# Variants of a nanobody against dTTP/UTP pyrophosphatase

The target was dTTP/UTP pyrophosphatase, or possibly one domain of it: MRSKQLSNLLLASSSERRVSLLKQMHCEPGLVMPADINESPSKKELPKNYSIRMAKNKAETVQRLYPNYFVLSADTVIACGRRILPKAENIEIAEKCIRLLSGRRHRVYTTICLLAPNQSQQHLKTVVSIIKFKRLTEEEISYYLMSKEWENKAGGCNIQGFAGIFVLFLRGSYSAAIGLPLHETYCLLDNYFKLSNIDNK

The starting binder was a nanobody of 119 residues: EVQLVESGGGLVQPGGSLTLSCAASGFTFSDYAMSWYRQAPGKKRELVAGILPDGITSYMDSVKGRFTISRDNAKNSVYLQMNSLRAEDTAVYYCAAFRIVGGRSLSYWGQGTLVTVSS

Predicted complex (target, then binder):
């Protein structure tokens, strides 16, 4: 299977992990850029609704600048029940998040949005995964905080890295939990790009 | 026998500087994450700075730009350079070593050294 250049696909993300996940599907976007939007949740906003609103807003904002592109965006939200965990912008936030997750299950909501050119059609898909962490020792918490792997991650969670040793189980999609659901993304892209039988280049 | 021995604490005026040192023995120093914690009276012990075996450093926000952690694996020592000290930095400072191996968590702690910043 050969990598396909999707010259009019824009990935609206600054996440190197999402770029890597697209490459795992043998898809190369024509352009990658961040979406610069307000990422604050609304008061009492449910985690699923928040992830949908963020993915949608990211794609729309970027497509206004590039109206002739297909725009793919994603947003990942970590929640304990209805409590949305913040993006870990500093070590104090990361510590609060990881201590809350210790010994508990949490949900990871990843919503993808694909906008066809000129906002002609919008596709939304939310993939929910359930992850349980072992009860963490103080040494594990301290080591993880010192690793800086938590930086700018939802809930301070980077299960692709060292925090993977904390995971007792995962129910759902691993790729969605780390940032981009491969199955759902492939299906949406295949509708427009015919990925399944590519004999070009 | 494992030992972590802190030194360099003392009394200093605001805006001043101190260097804390921690000499380690009884374990393979280069395999351990090293850190400084502090505890003020009536407060929780908090992570101030850490340095991983590969040299990656981390700091609590209130000390970034003022404190620098370093390690010397040849001397089995870790240091904390503290500049622009404030009254809020007054605490007992503890050296700690951490390693996670084979599903086990290992830690060692020093006895602490007092830093007093008088305003």
């Amino acid at each position: 299977m050969r990598s396909k250049q999707l010259s009019n696909l824009l990935l609206a993300s600054s996440s190197e992990r999402r770029v890597s996940l697209l490459k795992q599907m043998h898809c190369e976007p024509g352009l990658v850029m961040p979406a610069d939007i307000n990422e604050s949740p609304s008061k009492k906003e449910l985690p699923k609704n928040y992830s949908i609103r963020m993915a949608k807003n990211k794609a729309e904002t970027v497509q206004r600048l590039y109206p002739n592109y297909f725009v793919l965006s994603a947003d990942t939200v970590i929640a304990c029940g209805r409590r949305i965990l913040p993006k870990a912008e500093n070590i104090e936030i990361a510590e609060k998040c990881i201590r809350l997750l210790s010994g508990r299950r949490h949900r990871v909501y990843t919503t993808i949005c694909l906008l066809a050119p000129n906002q002609s059609q919008q596709h939304l898909k939310t993939v929910v995964s359930i992850i349980k962490f072992k009860r963490l020792t103080e040494e594990e918490i301290s080591y993880y905080l010192m690793s800086k792997e938590w930086e700018n991650k939802a809930g301070g969670c980077n299960i692709q890295g060292f925090a993977g040793i904390f995971v007792l189980f995962l129910r759902g999609s691993y790729s969605a939990a780390i940032g981009l659901p491969l199955h759902e993304t492939y299906c949406l892209l295949d509708n427009y790009f015919k990925l399944s039988n590519i004999d070009n280049k | 026998e494992v030992q972590l021995v802190e030194s360099g604490g003392g009394l200093v005026q605001p805006g001043g500087s101190l260097t804390l040192s921690c000499a380690a023995s009884g374990f393979t120093f280069s395999d351990y994450a090293m850190s400084w914690y502090r505890q003020a009276p009536g407060k929780k012990r908090e992570l101030v700075a850490g340095i991983l075996p590969d040299g990656i450093t981390s700091y609590m926000d209130s000390v970034k730009g003022r404190f620098t952690i370093s390690r010397d694996n040849a001397k089995n020592s870790v240091y904390l350079q503290m500049n622009s000290l404030r009254a809020e930095d007054t605490a007992v400072y503890y050296c700690a070593a951490f390693r996670i191996v084979g599903g086990r968590s290992l830690s060692y702690w020093g006895q602490g050294t007092l830093v007093t910043v008088s305003s």

The site centred on a helical stretch of the target carrying Glu139, Glu140, Ser142, Tyr143, Met146 and Ser147, with Thr137 and Lys148 in flanking loops and Phe162 nearby. In the binder's CDR3, Phe98 and Ile100 lay against this helix, while Ser105 and Ser107 hydrogen-bonded to target Thr137 and Glu139, respectively. Binder Ala33 in CDR1 and Leu52, Thr57 and Ser58 in CDR2 covered the surface from target Tyr143 to Lys148. In the binder's framework, Tyr37 hydrogen-bonded to target Ser142, and Asp61 touched target Asn90.

Residues are numbered sequentially along each chain, with no antibody scheme. All structures and effects on binding were computed predictions, and none was measured. Each design was made from the best one so far, called the reference, and compared with it.

## 1. Positions 35 and 107

Changing serine 35 to alanine and serine 107 to arginine was predicted to weaken binding. Binder Ser35 had only grazed target Met146, whereas Ser107 had hydrogen-bonded to target Glu139. Arginine might seem a natural partner for that glutamate, but the variant could not be placed reliably, and the effects of the two edits could not be separated.

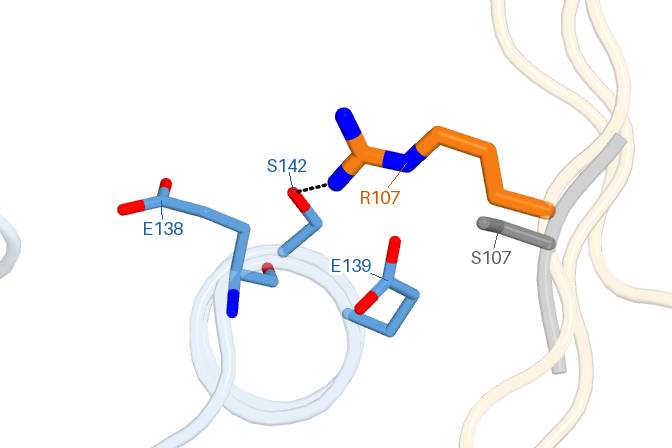
Serine 107 to arginine, with the old side chain in gray, the new one in orange, and target Glu138, Glu139 and Ser142 in blue. Here and below, any dashes link polar atoms that lie close in one sampled model; the text follows the consensus of the predictions, so the two can differ.

## 2. Position 105

The edit of serine 105 to arginine, in CDR3, came out far behind in the prediction. The serine had nestled against target Thr137 and Glu139, hydrogen-bonding to the threonine. No dependable pose emerged for the variant, but a long side chain probably could not fit there, however acidic the surroundings.

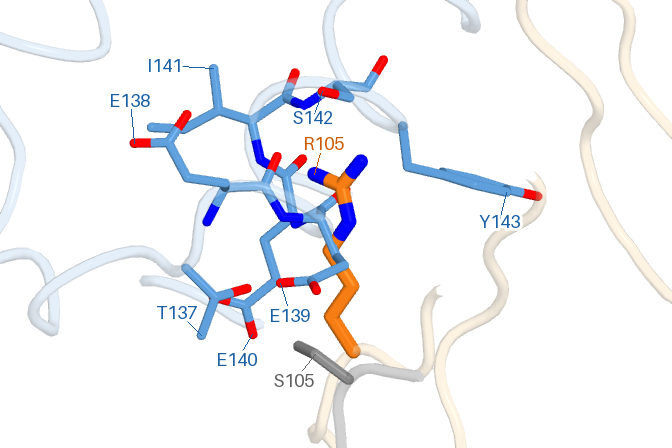
Serine 105 to arginine, laid onto the reference pose beside target Thr137 through Tyr143.

## 3. Position 100

Changing isoleucine 100 to tyrosine gave what was expected to be a weaker binder. This CDR3 isoleucine had rested against target Glu139 and Glu140 and the aromatic pair Tyr143 and Phe162. The variant's placement was uncertain, so it is only an inference that a long, flat ring suited this patch less than a compact aliphatic group.

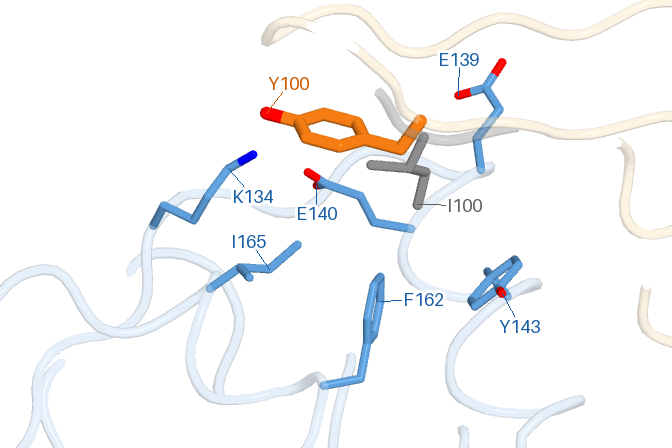
Isoleucine 100 to tyrosine, laid onto the reference pose among target residues including Glu139, Glu140, Tyr143 and Phe162.

## 4. Position 106

The edit of leucine 106 to tyrosine came out ahead in the prediction, and this design became the reference. Both side chains at this CDR3 position only brushed target Glu139, although elsewhere binder Ala33 gained contact with target Met146. The tyrosine may have altered how the binder settled onto the helix, since its own contacts did not explain the gain.

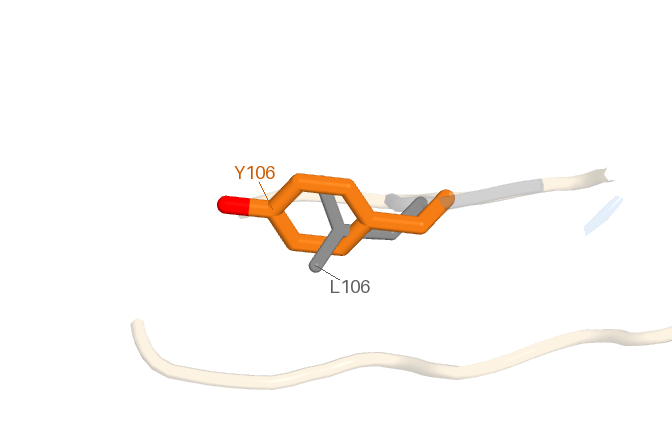
Leucine 106 to tyrosine, with no target residue close enough to draw.

## 5. Positions 51 and 57

Together, isoleucine 51 to leucine and threonine 57 to glutamate were predicted to strengthen binding, and both CDR2 edits were carried forward. Binder residue 51 still only skimmed target Met146, and residue 57 kept its backbone hydrogen bond to target Lys148. A negative charge in the neighbourhood of that lysine could have helped, but no salt bridge appeared, and neither edit could be credited alone.

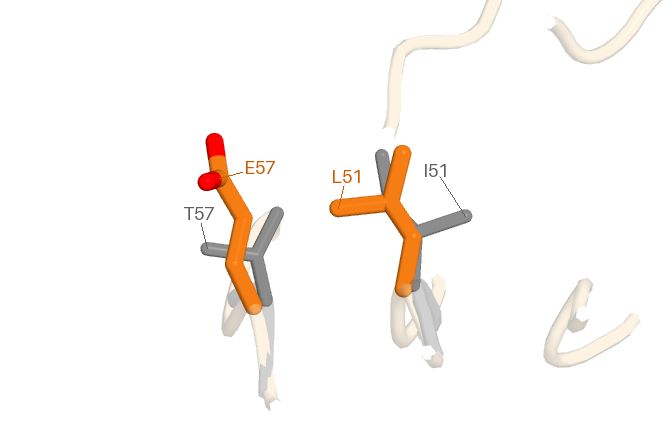
Threonine 57 to glutamate and isoleucine 51 to leucine, with no target residue within drawing distance.

## 6. Position 33

Changing alanine 33 to leucine was predicted to weaken binding greatly. The methyl group of this CDR1 alanine had sat directly against target Tyr143 and Met146. With leucine, the complex could not be modelled with confidence. The likeliest reading was that alanine already filled the available space, so added hydrophobic bulk got in the way.

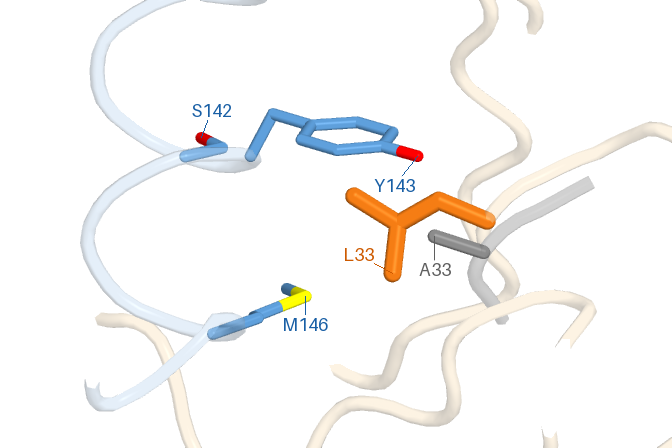
Alanine 33 to leucine, beside target Ser142, Tyr143 and Met146.

## 7. Positions 105 and 106

The design combining serine 105 to threonine with tyrosine 106 to leucine fell far behind in the prediction. Binder Ser105 had hydrogen-bonded to target Thr137 and touched Glu139, while binder Tyr106 had been peripheral. The variant had no trustworthy pose. It undid the favourable edit of design 4 and added a methyl group at a close polar contact, and either could have contributed.

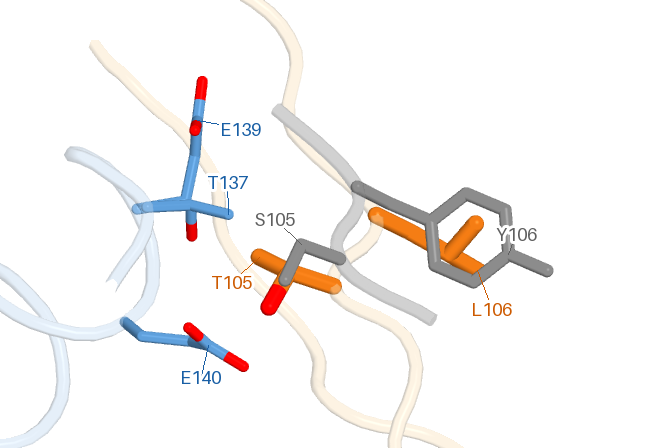
Serine 105 to threonine and tyrosine 106 to leucine, with target Thr137, Glu139 and Glu140.

## 8. Position 57

With glutamate 57 changed to tyrosine, the nanobody was expected to be a weaker binder. The backbone hydrogen bond to target Lys148 survived, as such bonds often do when a side chain changes, but binder Ala33 lost its contact with target Met146. The result fitted a longer-range electrostatic benefit from glutamate, though the bulk of tyrosine could also have been responsible.

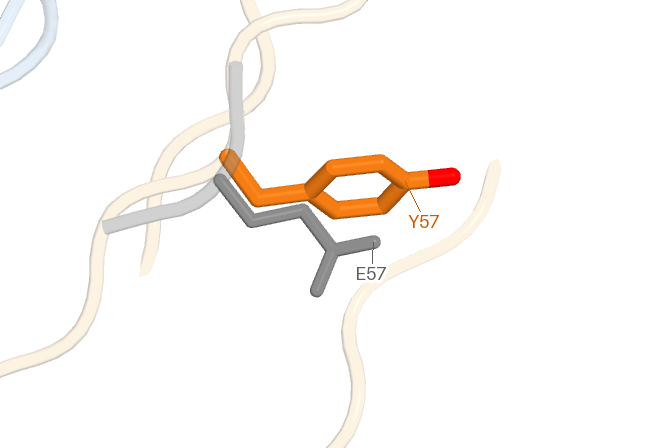
Glutamate 57 to tyrosine, with no target residue near enough to show.

## 9. Position 98

Changing phenylalanine 98 to isoleucine was predicted to strengthen binding, and this design became the reference. The CDR3 ring had touched target Glu139, Ser142 and Met146, whereas isoleucine reached only Glu139. Meanwhile binder Ile100 regained a contact with target Glu139 that had been present at the start. A smaller residue may have let the loop seat better, even though it touched less of the target itself.

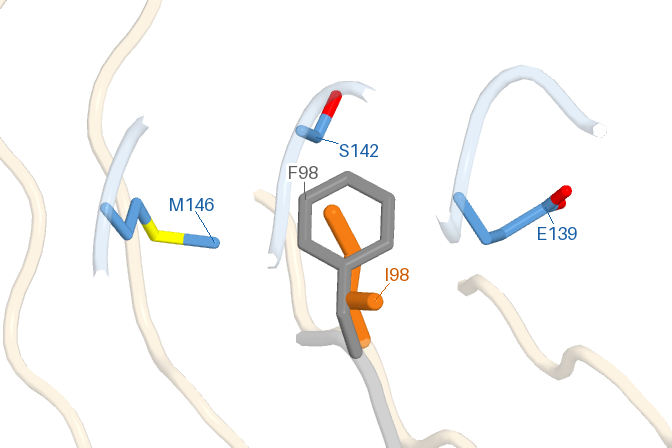
Phenylalanine 98 to isoleucine, with target Glu139, Ser142 and Met146.

## 10. Position 58

The edit of serine 58 to arginine gave what was expected to be a much weaker binder. This CDR2 serine had been tucked against target Met146 and Lys148, and the variant found no convincing position on the target. Crowding and repulsion from the lysine were both plausible causes.

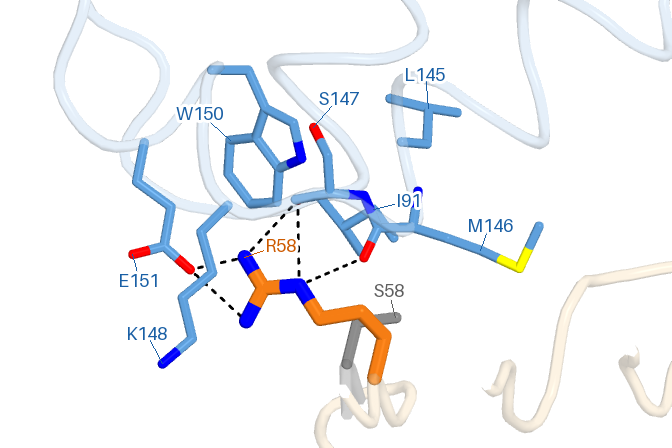
Serine 58 to arginine, among target residues including Leu145, Met146, Ser147 and Lys148.

## 11. Position 56

Changing isoleucine 56 to alanine put the design behind in the prediction. The CDR2 isoleucine had made glancing contact with target Met146, Ser147 and Lys148, while alanine made no consistent contact. Across the interface, binder Ile100 lost its packing against target Glu139. Even a lightly engaged side chain at the rim may therefore have helped hold the binder's orientation.

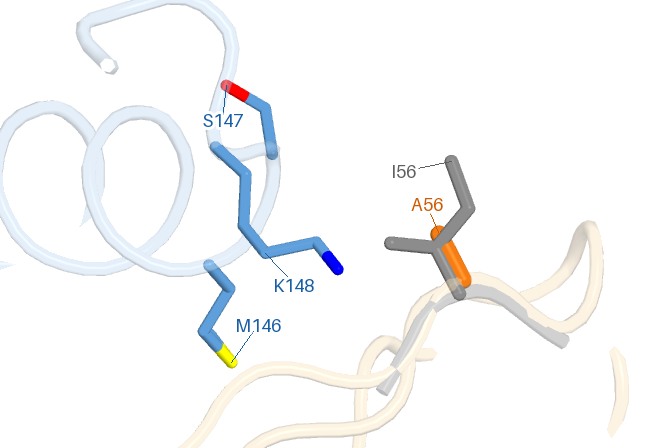
Isoleucine 56 to alanine, beside target Met146, Ser147 and Lys148.

## 12. Position 59

The edit of tyrosine 59 to arginine, in CDR2, was predicted to weaken binding. Old and new side chains alike made only marginal contact with target Ile91. The edit traded an aromatic ring for a flexible, positively charged group, but the contacts offered no explanation for the loss.

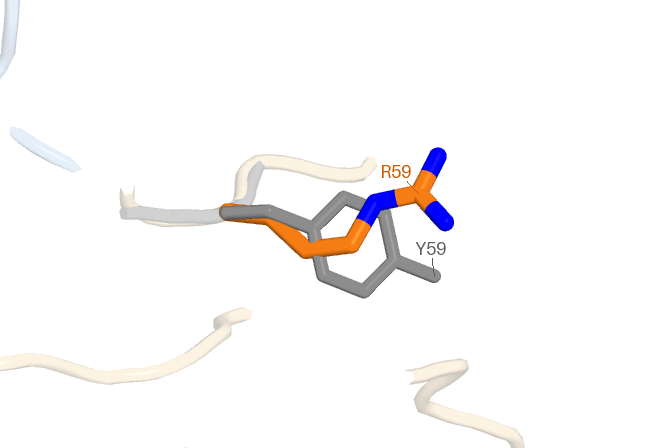
Tyrosine 59 to arginine, with no target residue close enough to draw.

## 13. Position 100

With isoleucine 100 changed to asparagine, the design came out far behind in the prediction. Asparagine kept contact with target Phe162 but gave up Glu139, Glu140 and Tyr143, and binder Ser105 stopped packing against target Thr137. Since asparagine is only somewhat smaller than isoleucine but far more polar, this suggested that the patch needed a hydrophobic surface to cover it.

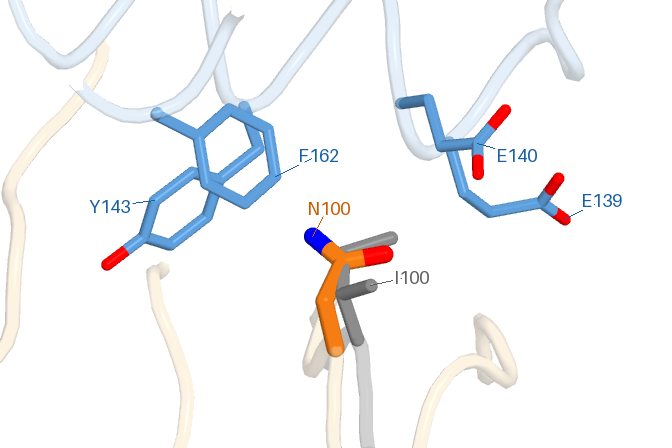
Isoleucine 100 to asparagine, with target Glu139, Glu140, Tyr143 and Phe162.

## 14. Position 107

Changing serine 107 to aspartate was predicted to weaken binding sharply. The serine's hydrogen bond to target Glu139 gave way to a close approach between two negative charges. Binder Ile100 also lost its packing against target Glu139, as did binder Ser105 against target Thr137. A hydroxyl can donate a hydrogen bond to a carboxylate, whereas another carboxylate repels it, which probably unsettled the rest of CDR3.

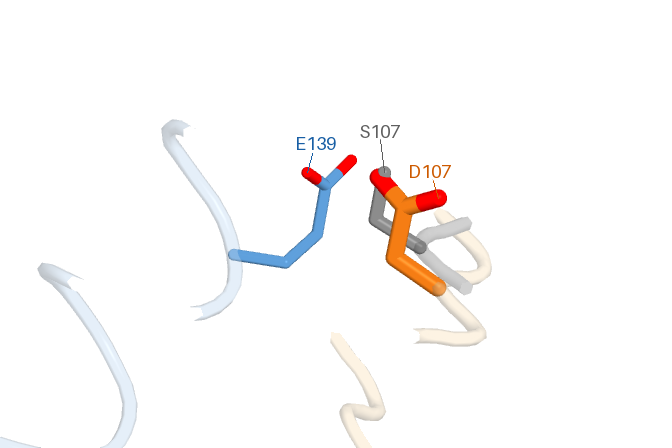
Serine 107 to aspartate, next to target Glu139.

## 15. Position 98

The edit of isoleucine 98 to valine came out about level in the prediction, and the reference kept isoleucine. Both residues rested against target Glu139. They share a branched hydrophobic shape, and the extra carbon of isoleucine apparently added little here.

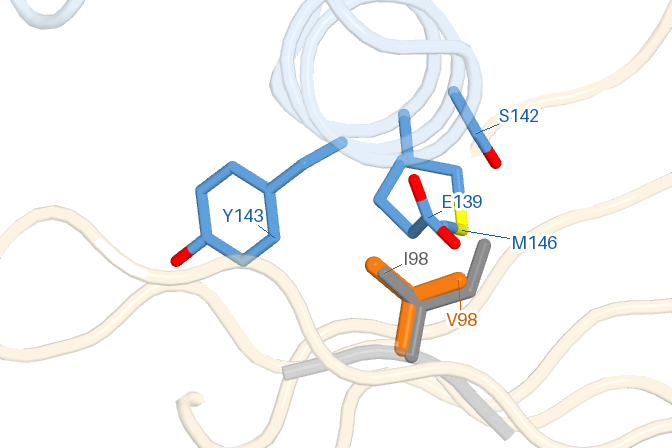
Isoleucine 98 to valine, with target Glu139, Ser142, Tyr143 and Met146.

## 16. Position 51

Changing leucine 51 to lysine left predicted binding essentially unchanged, and leucine stayed. Its faint contact with target Met146 disappeared, and lysine formed no lasting contact of its own. Tolerance of so different a side chain suggested that this position contributed little to the interface.

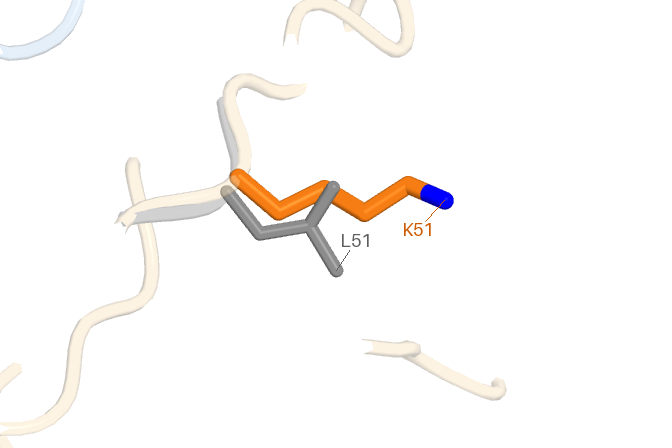
Leucine 51 to lysine, with no target residue within drawing distance.

## 17. Positions 98 and 100

Combining isoleucine 98 to phenylalanine with isoleucine 100 to phenylalanine gave what was expected to be a far weaker binder. Binder Phe98 again reached target Glu139, Ser142 and Met146, and binder Phe100 touched the same residues as the isoleucine had. However, binder Ser105 lost both its hydrogen bond and its packing with target Thr137. The two rings together may have levered that part of CDR3 away from the target.

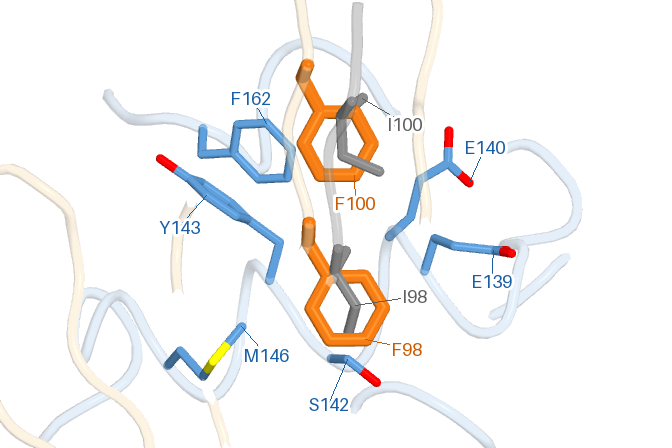
Isoleucines 98 and 100 to phenylalanine, with target Glu139, Glu140, Ser142, Tyr143, Met146 and Phe162.

## 18. Position 105

On its own, serine 105 to threonine was predicted to weaken binding. Threonine still touched target Glu139 but, despite its hydroxyl, made no hydrogen bond to target Thr137. Binder Ile100 lost contact with target Glu139, and a new backbone hydrogen bond between binder Asp61 and target Glu92 did not compensate. The added methyl group probably kept the hydroxyl from sitting where serine's had.

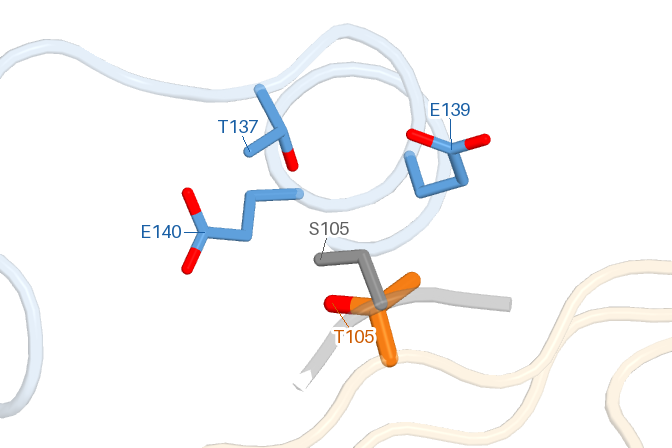
Serine 105 to threonine, beside target Thr137, Glu139 and Glu140.

## The best design and what the target favoured

Design 9 ranked best overall: EVQLVESGGGLVQPGGSLTLSCAASGFTFSDYAMSWYRQAPGKKRELVAGLLPDGIESYMDSVKGRFTISRDNAKNSVYLQMNSLRAEDTAVYYCAAIRIVGGRSYSYWGQGTLVTVSS

It carried isoleucine 51 to leucine, threonine 57 to glutamate, phenylalanine 98 to isoleucine and leucine 106 to tyrosine. It came out far ahead of the start in the prediction, with an interface modelled at moderate confidence.

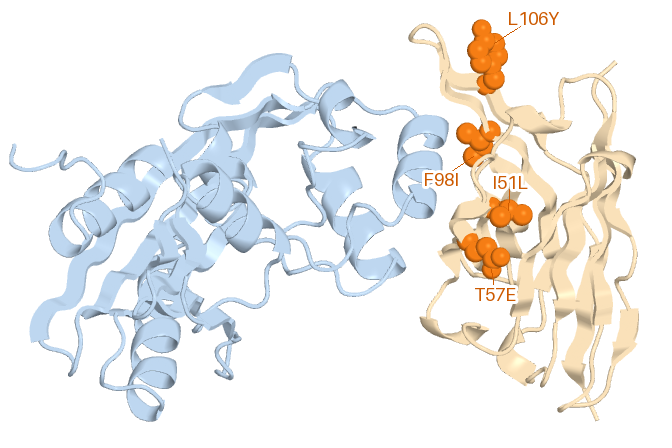
The final complex, with the target in pale blue, the binder in pale orange and the side chains that differ from the start as orange spheres.

The predictions favoured compact side chains against the target helix. In CDR3, that meant isoleucine at 100 to cover target Tyr143 and Phe162, isoleucine or valine at 98, and serines at 105 and 107 to hydrogen-bond with target Thr137 and Glu139. Around target Met146, they favoured small residues at binder positions 33 and 58. Binder Ser35, Leu47 and Leu52 completed that packing, and binder Tyr37 hydrogen-bonded to target Ser142, though none of these was varied alone. At the binder's rim, Ile56, Glu57, Tyr59 and Tyr106 were preferred, while position 51 was tolerant.

The changes to avoid, by these predictions, were added bulk at binder positions 33, 58 and 105, aromatic rings at 98 or 100, a polar residue at 100, and negative charge at 107. Although part of the site was acidic, every design that introduced arginine came out behind, which suggested that close fit and well-placed hydroxyls mattered more than added positive charge.